Interviewer: The binder covers a mostly helical face of acyl carrier protein from Burkholderia, where exposed phenylalanines and a methionine lie beside acidic side chains. The binder is a nanobody, and both chains are numbered sequentially, without an antibody numbering scheme.

The target sequence: MTDTRAGEGMELAAILARVRDALVEFNDDADLAELGNEDSLSDTLESFTHFAFLMSLEEKFNLTIPDHEFTFSKMGTLAAIARVLSRYAKSGPDA

The starting nanobody: QVQLVESGGGSVQAGGSLRLSCAASGNTSSISTMGWFRQAPGKEREGVAALRTRSGFEYYADSVKGRFTVSLDNAKNTVYLQMNSLKPEDTALYYCAARARGSGYYSVDNGGFQYWGQGTQVTVSA

How do they meet?

Designer: Every structure and outcome here is a model's prediction, and none is measured. The binder's Phe37, Ala50 and Tyr59 cover an aromatic patch formed by the target's Phe48, Phe51, Phe70 and Phe72. From CDR3, Arg99 and Phe113 rest against target Met55. Binder Arg52 forms salt bridges with target Glu58 and Asp67, and Arg99 forms one with Glu59.

Interviewer: The first variant is F57I/E58T/Y105S/V108R. How does it fare?

Designer: It outperforms the start in silico and becomes the running best. In CDR3, Val108 has no lasting contact, whereas Arg108 hydrogen-bonds to the backbone of target Glu25 and Phe26. It also leans on Phe26, as binder Tyr106 now does. The other mutated positions touch the target lightly or not at all. Arginine's reach may help, but its effect isn't isolated.

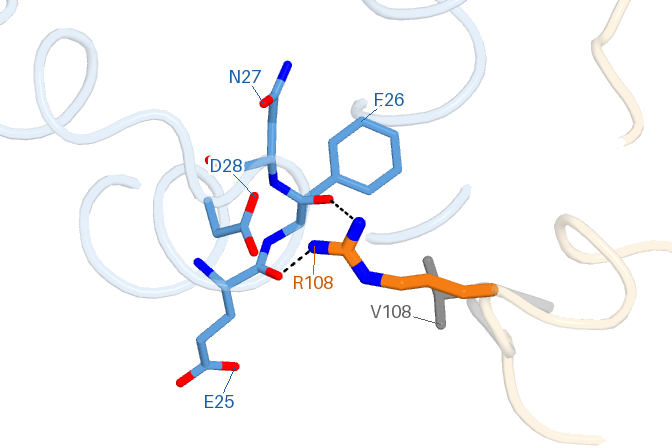
V108R near target Glu25 and Phe26, with the old binder laid onto the new pose; in close-ups the old side chain is gray, the new one orange and target residues blue. Only one of the repeated predictions is pictured each time, with dashes for its possible hydrogen bonds; a bond that most other predictions lack is treated as absent in the text.

Interviewer: What about R52V/R99W/Y106I/R108F?

Designer: It is far less likely to bind than the running best, by the model, which cannot place it reliably. The replaced arginines supply salt bridges to target Glu58, Glu59 and Asp67, plus backbone hydrogen bonds, while Tyr106 contacts Phe26 and Ser56. Exchanging so much polar chemistry for hydrophobic groups probably suits this acidic surface poorly.

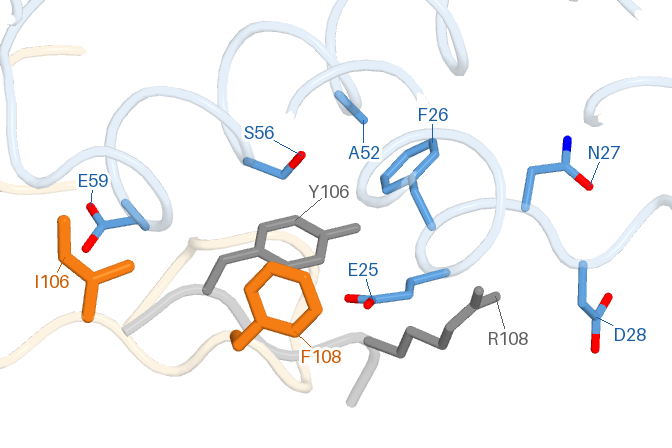
R108F and Y106I laid onto the earlier design's pose, near target Phe26, Ser56 and Glu59.

Interviewer: And G104T/F113N, both in CDR3?

Designer: That underperforms in silico, and the pose moves. Phe113 lies against target Met55, but the smaller, polar Asn113 holds no contact. Position 104 merely goes from grazing target Glu59 to grazing Asn62, so losing hydrophobic cover on the methionine seems the likelier cause.

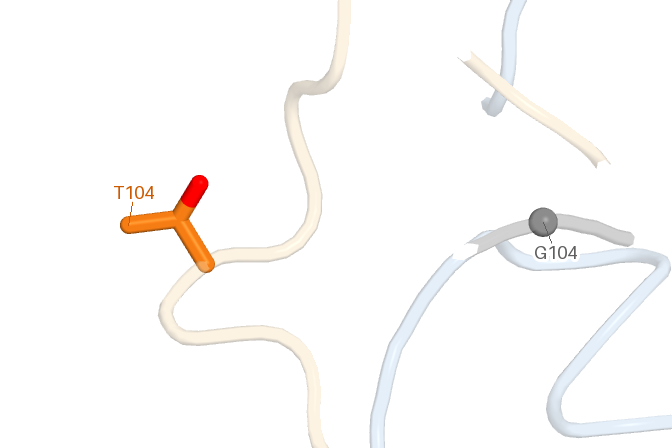
G104T, with the old binder laid onto the new pose and no target residue close enough to draw.

Interviewer: What does R52L/G104P do?

Designer: The model rates it more likely to bind, so it takes over as the running best. In CDR2, Arg52 gives up its salt bridges, its hydrogen bond to the target's Ile65 backbone and its contact with Phe70, while Leu52 only brushes Phe51 and Asp67. Pro104 grazes target Glu59 as glycine does, and binder Tyr106 gains a backbone hydrogen bond to Glu59. Proline may stiffen CDR3 usefully, but the contacts don't fully explain the gain.

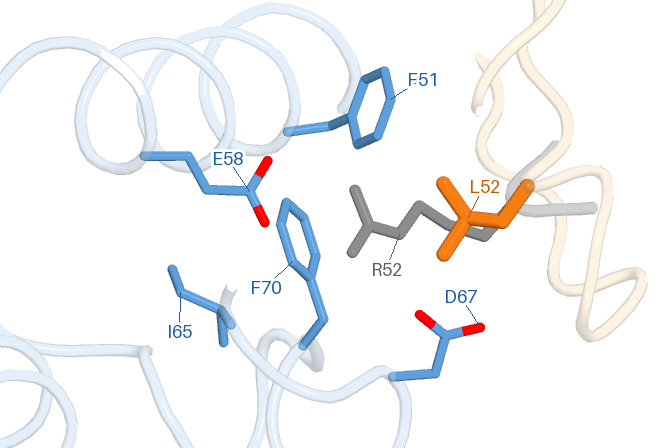
R52L among target Phe51, Glu58, Ile65, Asp67 and Phe70.

Interviewer: How does S105E/Q114L compare?

Designer: It performs about the same in silico, and the running best stays. Ser105's backbone hydrogen bond to target Glu59 goes, and Glu105 sits near the like charge of Glu25. Binder Tyr106 and Arg108 also lose hydrogen bonds, and Leu114 drops glutamine's faint touch on Glu59. These peripheral contacts appear dispensable.

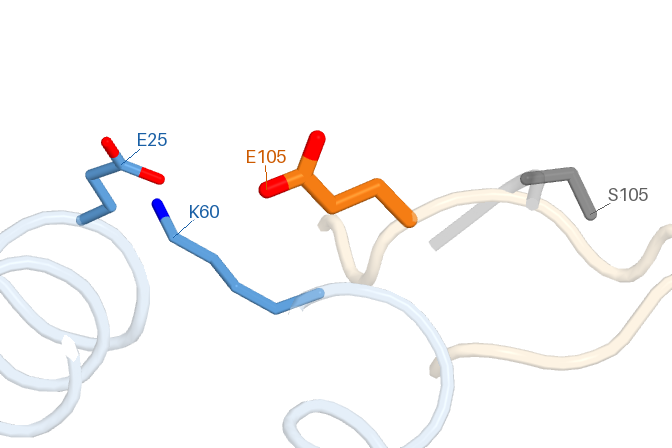
S105E near target Glu25 and Lys60, with the old binder laid onto the new pose.

Interviewer: What happens with L52V/S103A?

Designer: It underperforms in silico by a wide margin. Val52 and binder Thr33 settle against target Phe51, and binder Tyr60 gains a backbone hydrogen bond to Ser47. However, binder Ser55 loses a hydrogen bond to Asp67, and Tyr59 loses both its hydrogen bond and its packing with Phe70. Ala103 sheds only a faint contact. I suspect the shorter valine draws CDR2 away from that part of the target.

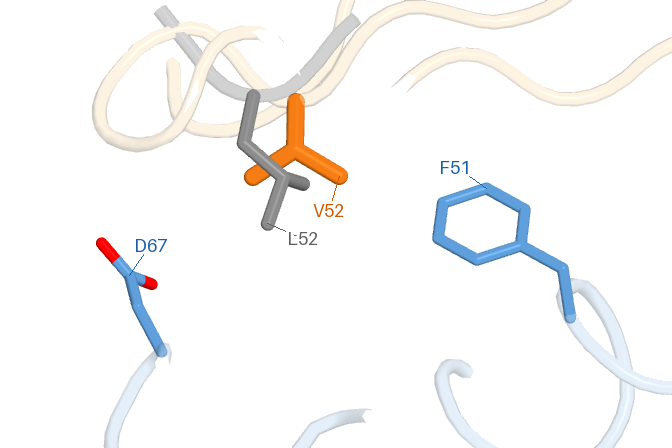
L52V beside target Phe51 and Asp67.

Interviewer: Take Y59R/R108D.

Designer: By the model, this variant is much less likely to bind, and it has no dependable pose. Binder Tyr59 spans target Phe51, Phe70 and Phe72, where a flexible, charged arginine is probably a poor substitute for a ring. Asp108 also puts negative charge where arginine donates hydrogen bonds to the backbone of target Glu25 and Phe26.

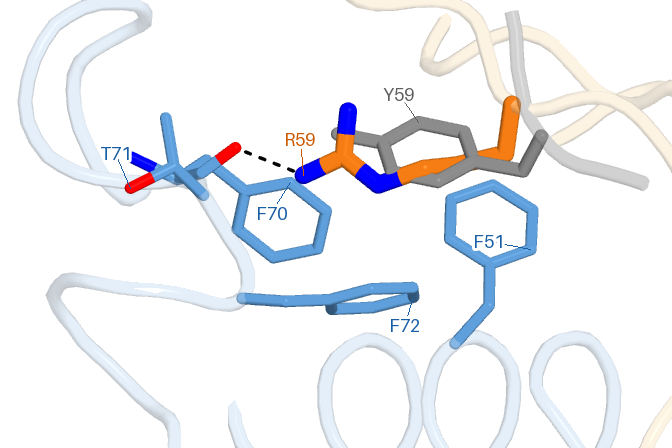
Y59R beside target Phe51, Phe70, Thr71 and Phe72.

Interviewer: What about A50L/F113L?

Designer: It underperforms heavily in silico, with no trustworthy placement. Binder Ala50 fits against target Phe48 and Phe51, perhaps leaving no room for leucine, and Leu113 replaces the ring that meets Met55. Either mutation could be responsible, but staying hydrophobic is evidently not enough.

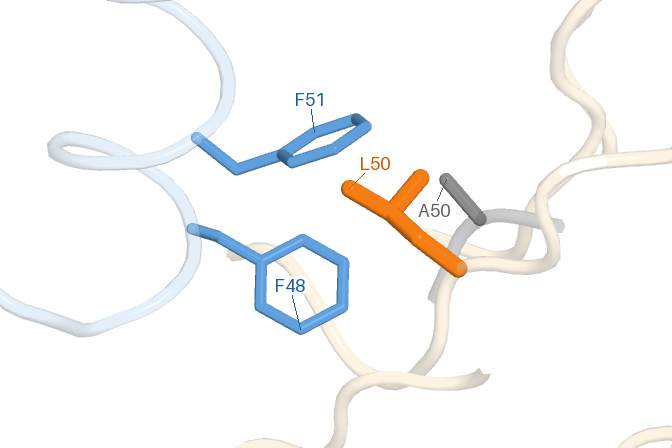
A50L against target Phe48 and Phe51.

Interviewer: And S32K/G102D?

Designer: This one outperforms the running best in silico and replaces it. In CDR1, Ser32 has no stable partner, while Lys32 forms a salt bridge with target Glu58. Binder Leu52 also sits more firmly against Asp67. Position 102 stays clear of the target before and after, so the new charge pair is the plausible explanation, though it isn't tested alone.

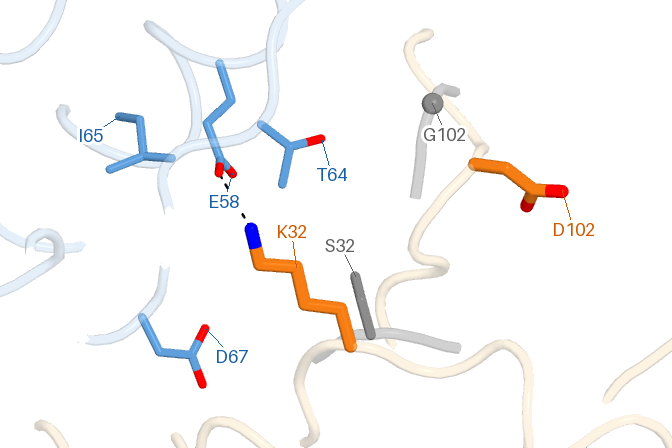
S32K and G102D, with target Glu58, Thr64, Ile65 and Asp67.

Interviewer: What comes of I57K/Y106N?

Designer: It is less likely to bind, by the model. Binder Ile57 rests against target Asp67, whereas Lys57 only skims Asp67 and Phe70 and forms no salt bridge. Asn106 loses the tyrosine's contact with target Ser56 and Glu59. Binder Arg99 gains a salt bridge to Glu59, which apparently doesn't repay the lost packing.

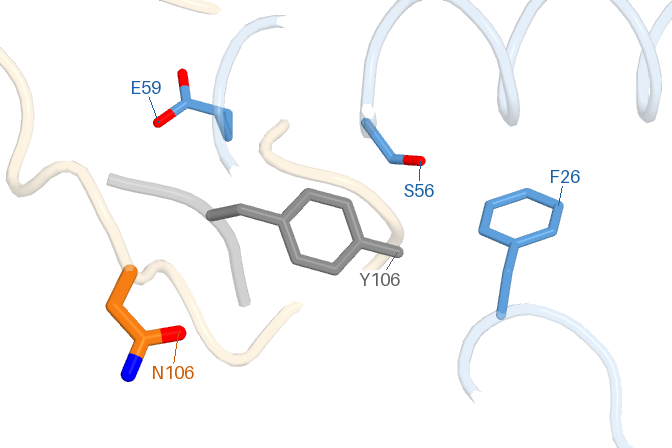
Y106N near target Phe26, Ser56 and Glu59.

Interviewer: How does T33R/A50W/R54K/G112E do?

Designer: It underperforms badly in silico, and the model settles on no pose. Beforehand, binder Thr33 grazes target Phe51, Arg54 grazes Asp67, and Gly112 has no regular contact. Tryptophan in Ala50's small space against Phe48 and Phe51 is my main suspect, although a bulky Arg33 could crowd the same patch.

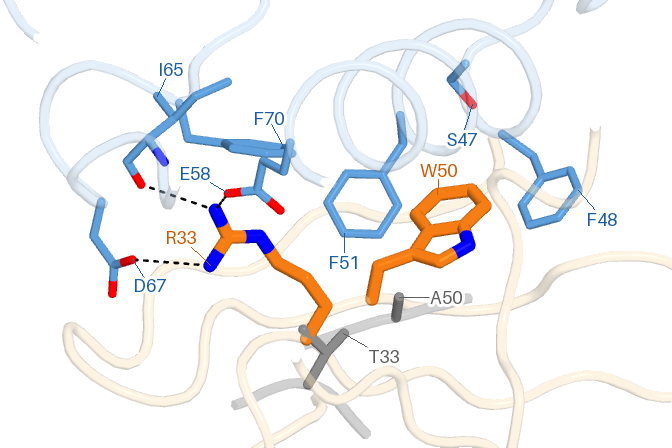
T33R and A50W, with target residues including Phe48, Phe51, Glu58 and Phe70.

Interviewer: What about A50Q/R99G?

Designer: The model finds it far less likely to bind and leaves its position uncertain. Gln50 brings a larger, polar group to the target's phenylalanines. Gly99 removes the side chain that covers target Met55 and pairs with Glu58. Both could plausibly hurt.

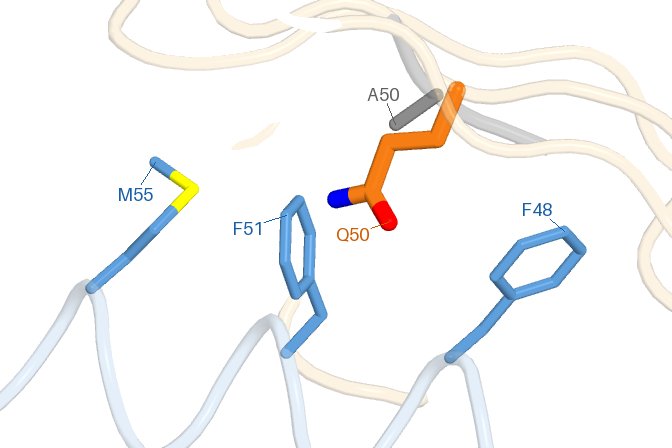
A50Q near target Phe48, Phe51 and Met55.

Interviewer: And Y59F/P104A?

Designer: It is about as likely to bind, by the model, so the running best is kept. Binder Phe59 still meets target Phe51, Phe70 and Phe72, but cannot make tyrosine's hydrogen bond to the Phe70 backbone. That suggests the ring matters more than the hydroxyl. Ala104 loses a slight touch on target Glu59, and proline looks inessential, which weakens the stiffening idea.

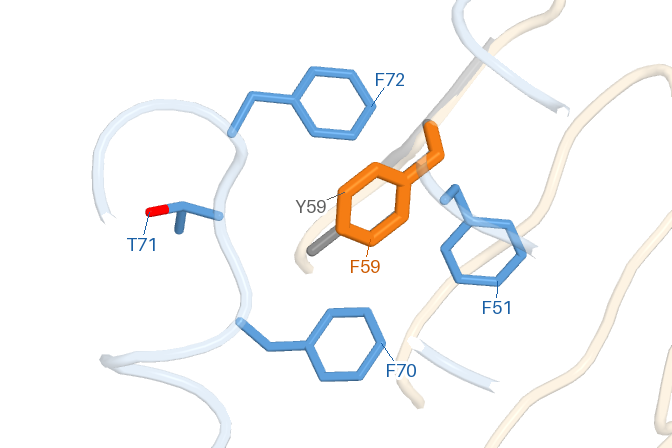
Y59F beside target Phe51, Phe70, Thr71 and Phe72.

Interviewer: What does K32Y/S55K give?

Designer: A variant that greatly underperforms in silico. Tyr32 loses the salt bridge to target Glu58 and finds no replacement. Binder Ser55 nestles against target Asp67, hydrogen-bonding through both backbone and side chain, whereas Lys55 only brushes Asp67 and His68. A short donor seems to fit here better than a long positive side chain, though the two losses can't be separated.

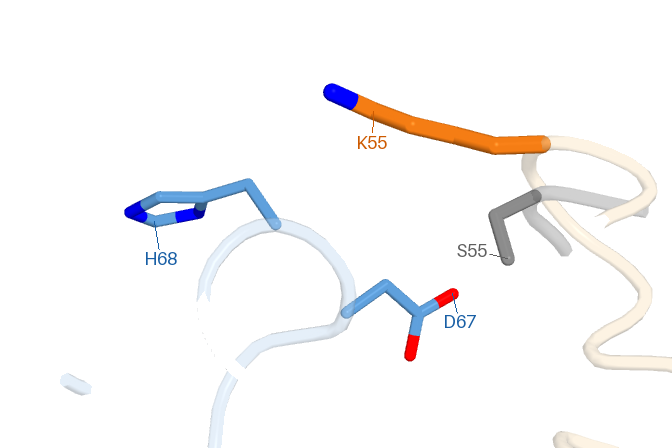
S55K near target Asp67 and His68.

Interviewer: How about Y59P/F113E?

Designer: It is much less likely to bind, by the model, and no convincing complex emerges. Pro59 removes the ring from the target's aromatic patch and may distort the binder's strand. Glu113 puts a charge where phenylalanine covers target Met55, on an already acidic helix.

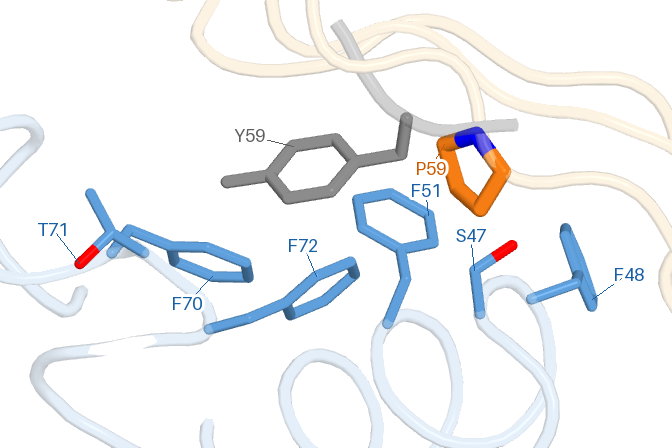
Y59P near target Phe48, Phe51, Phe70 and Phe72.

Interviewer: And R54E/Y59G/G112T/F113I?

Designer: In silico it underperforms severely, again without a reliable pose. Gly59 leaves nothing to span the target's phenylalanines, and Ile113 replaces the ring at Met55. Glu54 could also repel target Asp67, which the arginine grazes, while position 112 has no contact to lose. The missing rings are the likeliest cause.

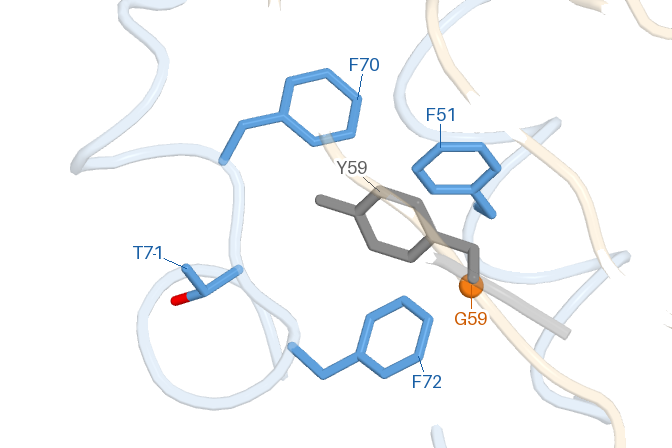
Y59G beside target Phe51, Phe70, Thr71 and Phe72.

Interviewer: What happens with L52K/R99G?

Designer: By the model, binding becomes far less likely. Lys52 keeps leucine's contact with target Phe70 but loses Asp67, despite the opposite charge. Gly99 gives up both Met55 and the Glu58 salt bridge. Binder Thr33 picks up Met55, but Ser55 loses its backbone hydrogen bond to Asp67 and Asp62 loosens from target Ser47, so the disturbance seems to spread across the interface.

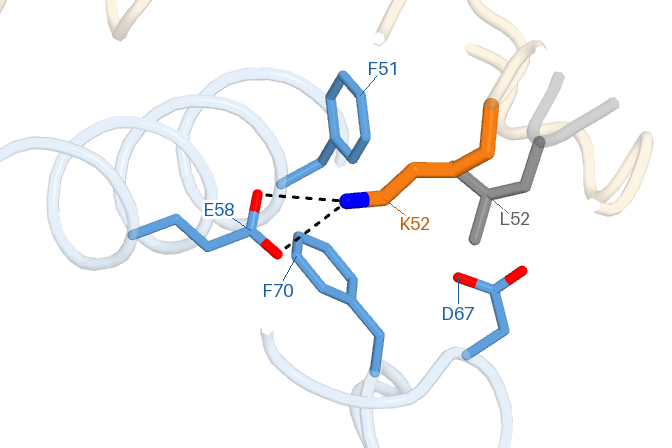
L52K among target Phe51, Glu58, Asp67 and Phe70.

Interviewer: And R99Y/S103Y/P104L/Y106G?

Designer: It underperforms in silico. Tyr99 still covers target Met55, but offers Glu58 a hydrogen bond in place of a salt bridge. Gly106 abandons Ser56 and Glu59, and neither Tyr103 nor Leu104 engages the target. Binder Lys32 and Thr33 gain contacts while Ile57 and Asp62 lose some. Retaining cover on Met55 may be why this fares less badly than the Gly99 variants.

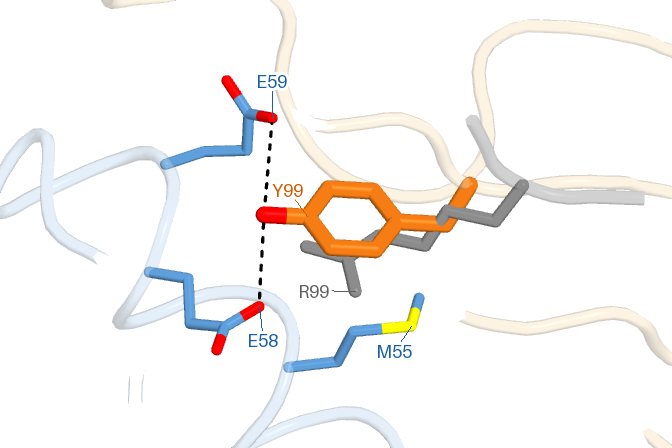
R99Y beside target Met55, Glu58 and Glu59.

Interviewer: Which design comes out best overall?

Designer: The one carrying S32K/R52L/F57I/E58T/G102D/G104P/Y105S/V108R. It far outperforms the start in silico, and its predicted interface is confident, although Arg108's early contacts are no longer part of it.

Its sequence: QVQLVESGGGSVQAGGSLRLSCAASGNTSSIKTMGWFRQAPGKEREGVAALLTRSGITYYADSVKGRFTVSLDNAKNTVYLQMNSLKPEDTALYYCAARARDSPSYSRDNGGFQYWGQGTQVTVSA

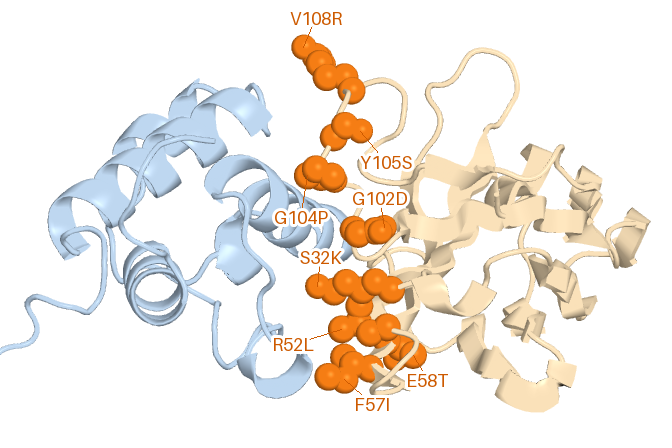
The final complex, with the target pale blue, the binder pale orange and side chains that differ from the start as orange spheres.

Interviewer: So what does this target want from a binder?

Designer: The predictions favor close hydrophobic cover of its phenylalanines and Met55, bordered by well-placed polar partners. On the binder, that means an aromatic ring at 59, either tyrosine or phenylalanine, a small alanine at 50 and framework Phe37 against target Phe48. Phe113 and Arg99 cover Met55, and Tyr106 lies along Ser56 and Glu59.

Target Glu58 suits positive partners, supplied by Lys32 and Arg99. Asp67 is served by the hydrogen bonds of binder Ser55, flanked by Leu52 and Ile57. Framework Asp62 and Lys65 hydrogen-bond to target Ser47.

The predictions disfavor bulk at binder position 50, losing the rings at 59, 106 or 113, and stripping the side chain from 99. Valine at 52 also fares poorly, as do lysines at 52, 55 or 57, despite the nearby aspartate. Since every variant combines mutations, each of these preferences remains an inference.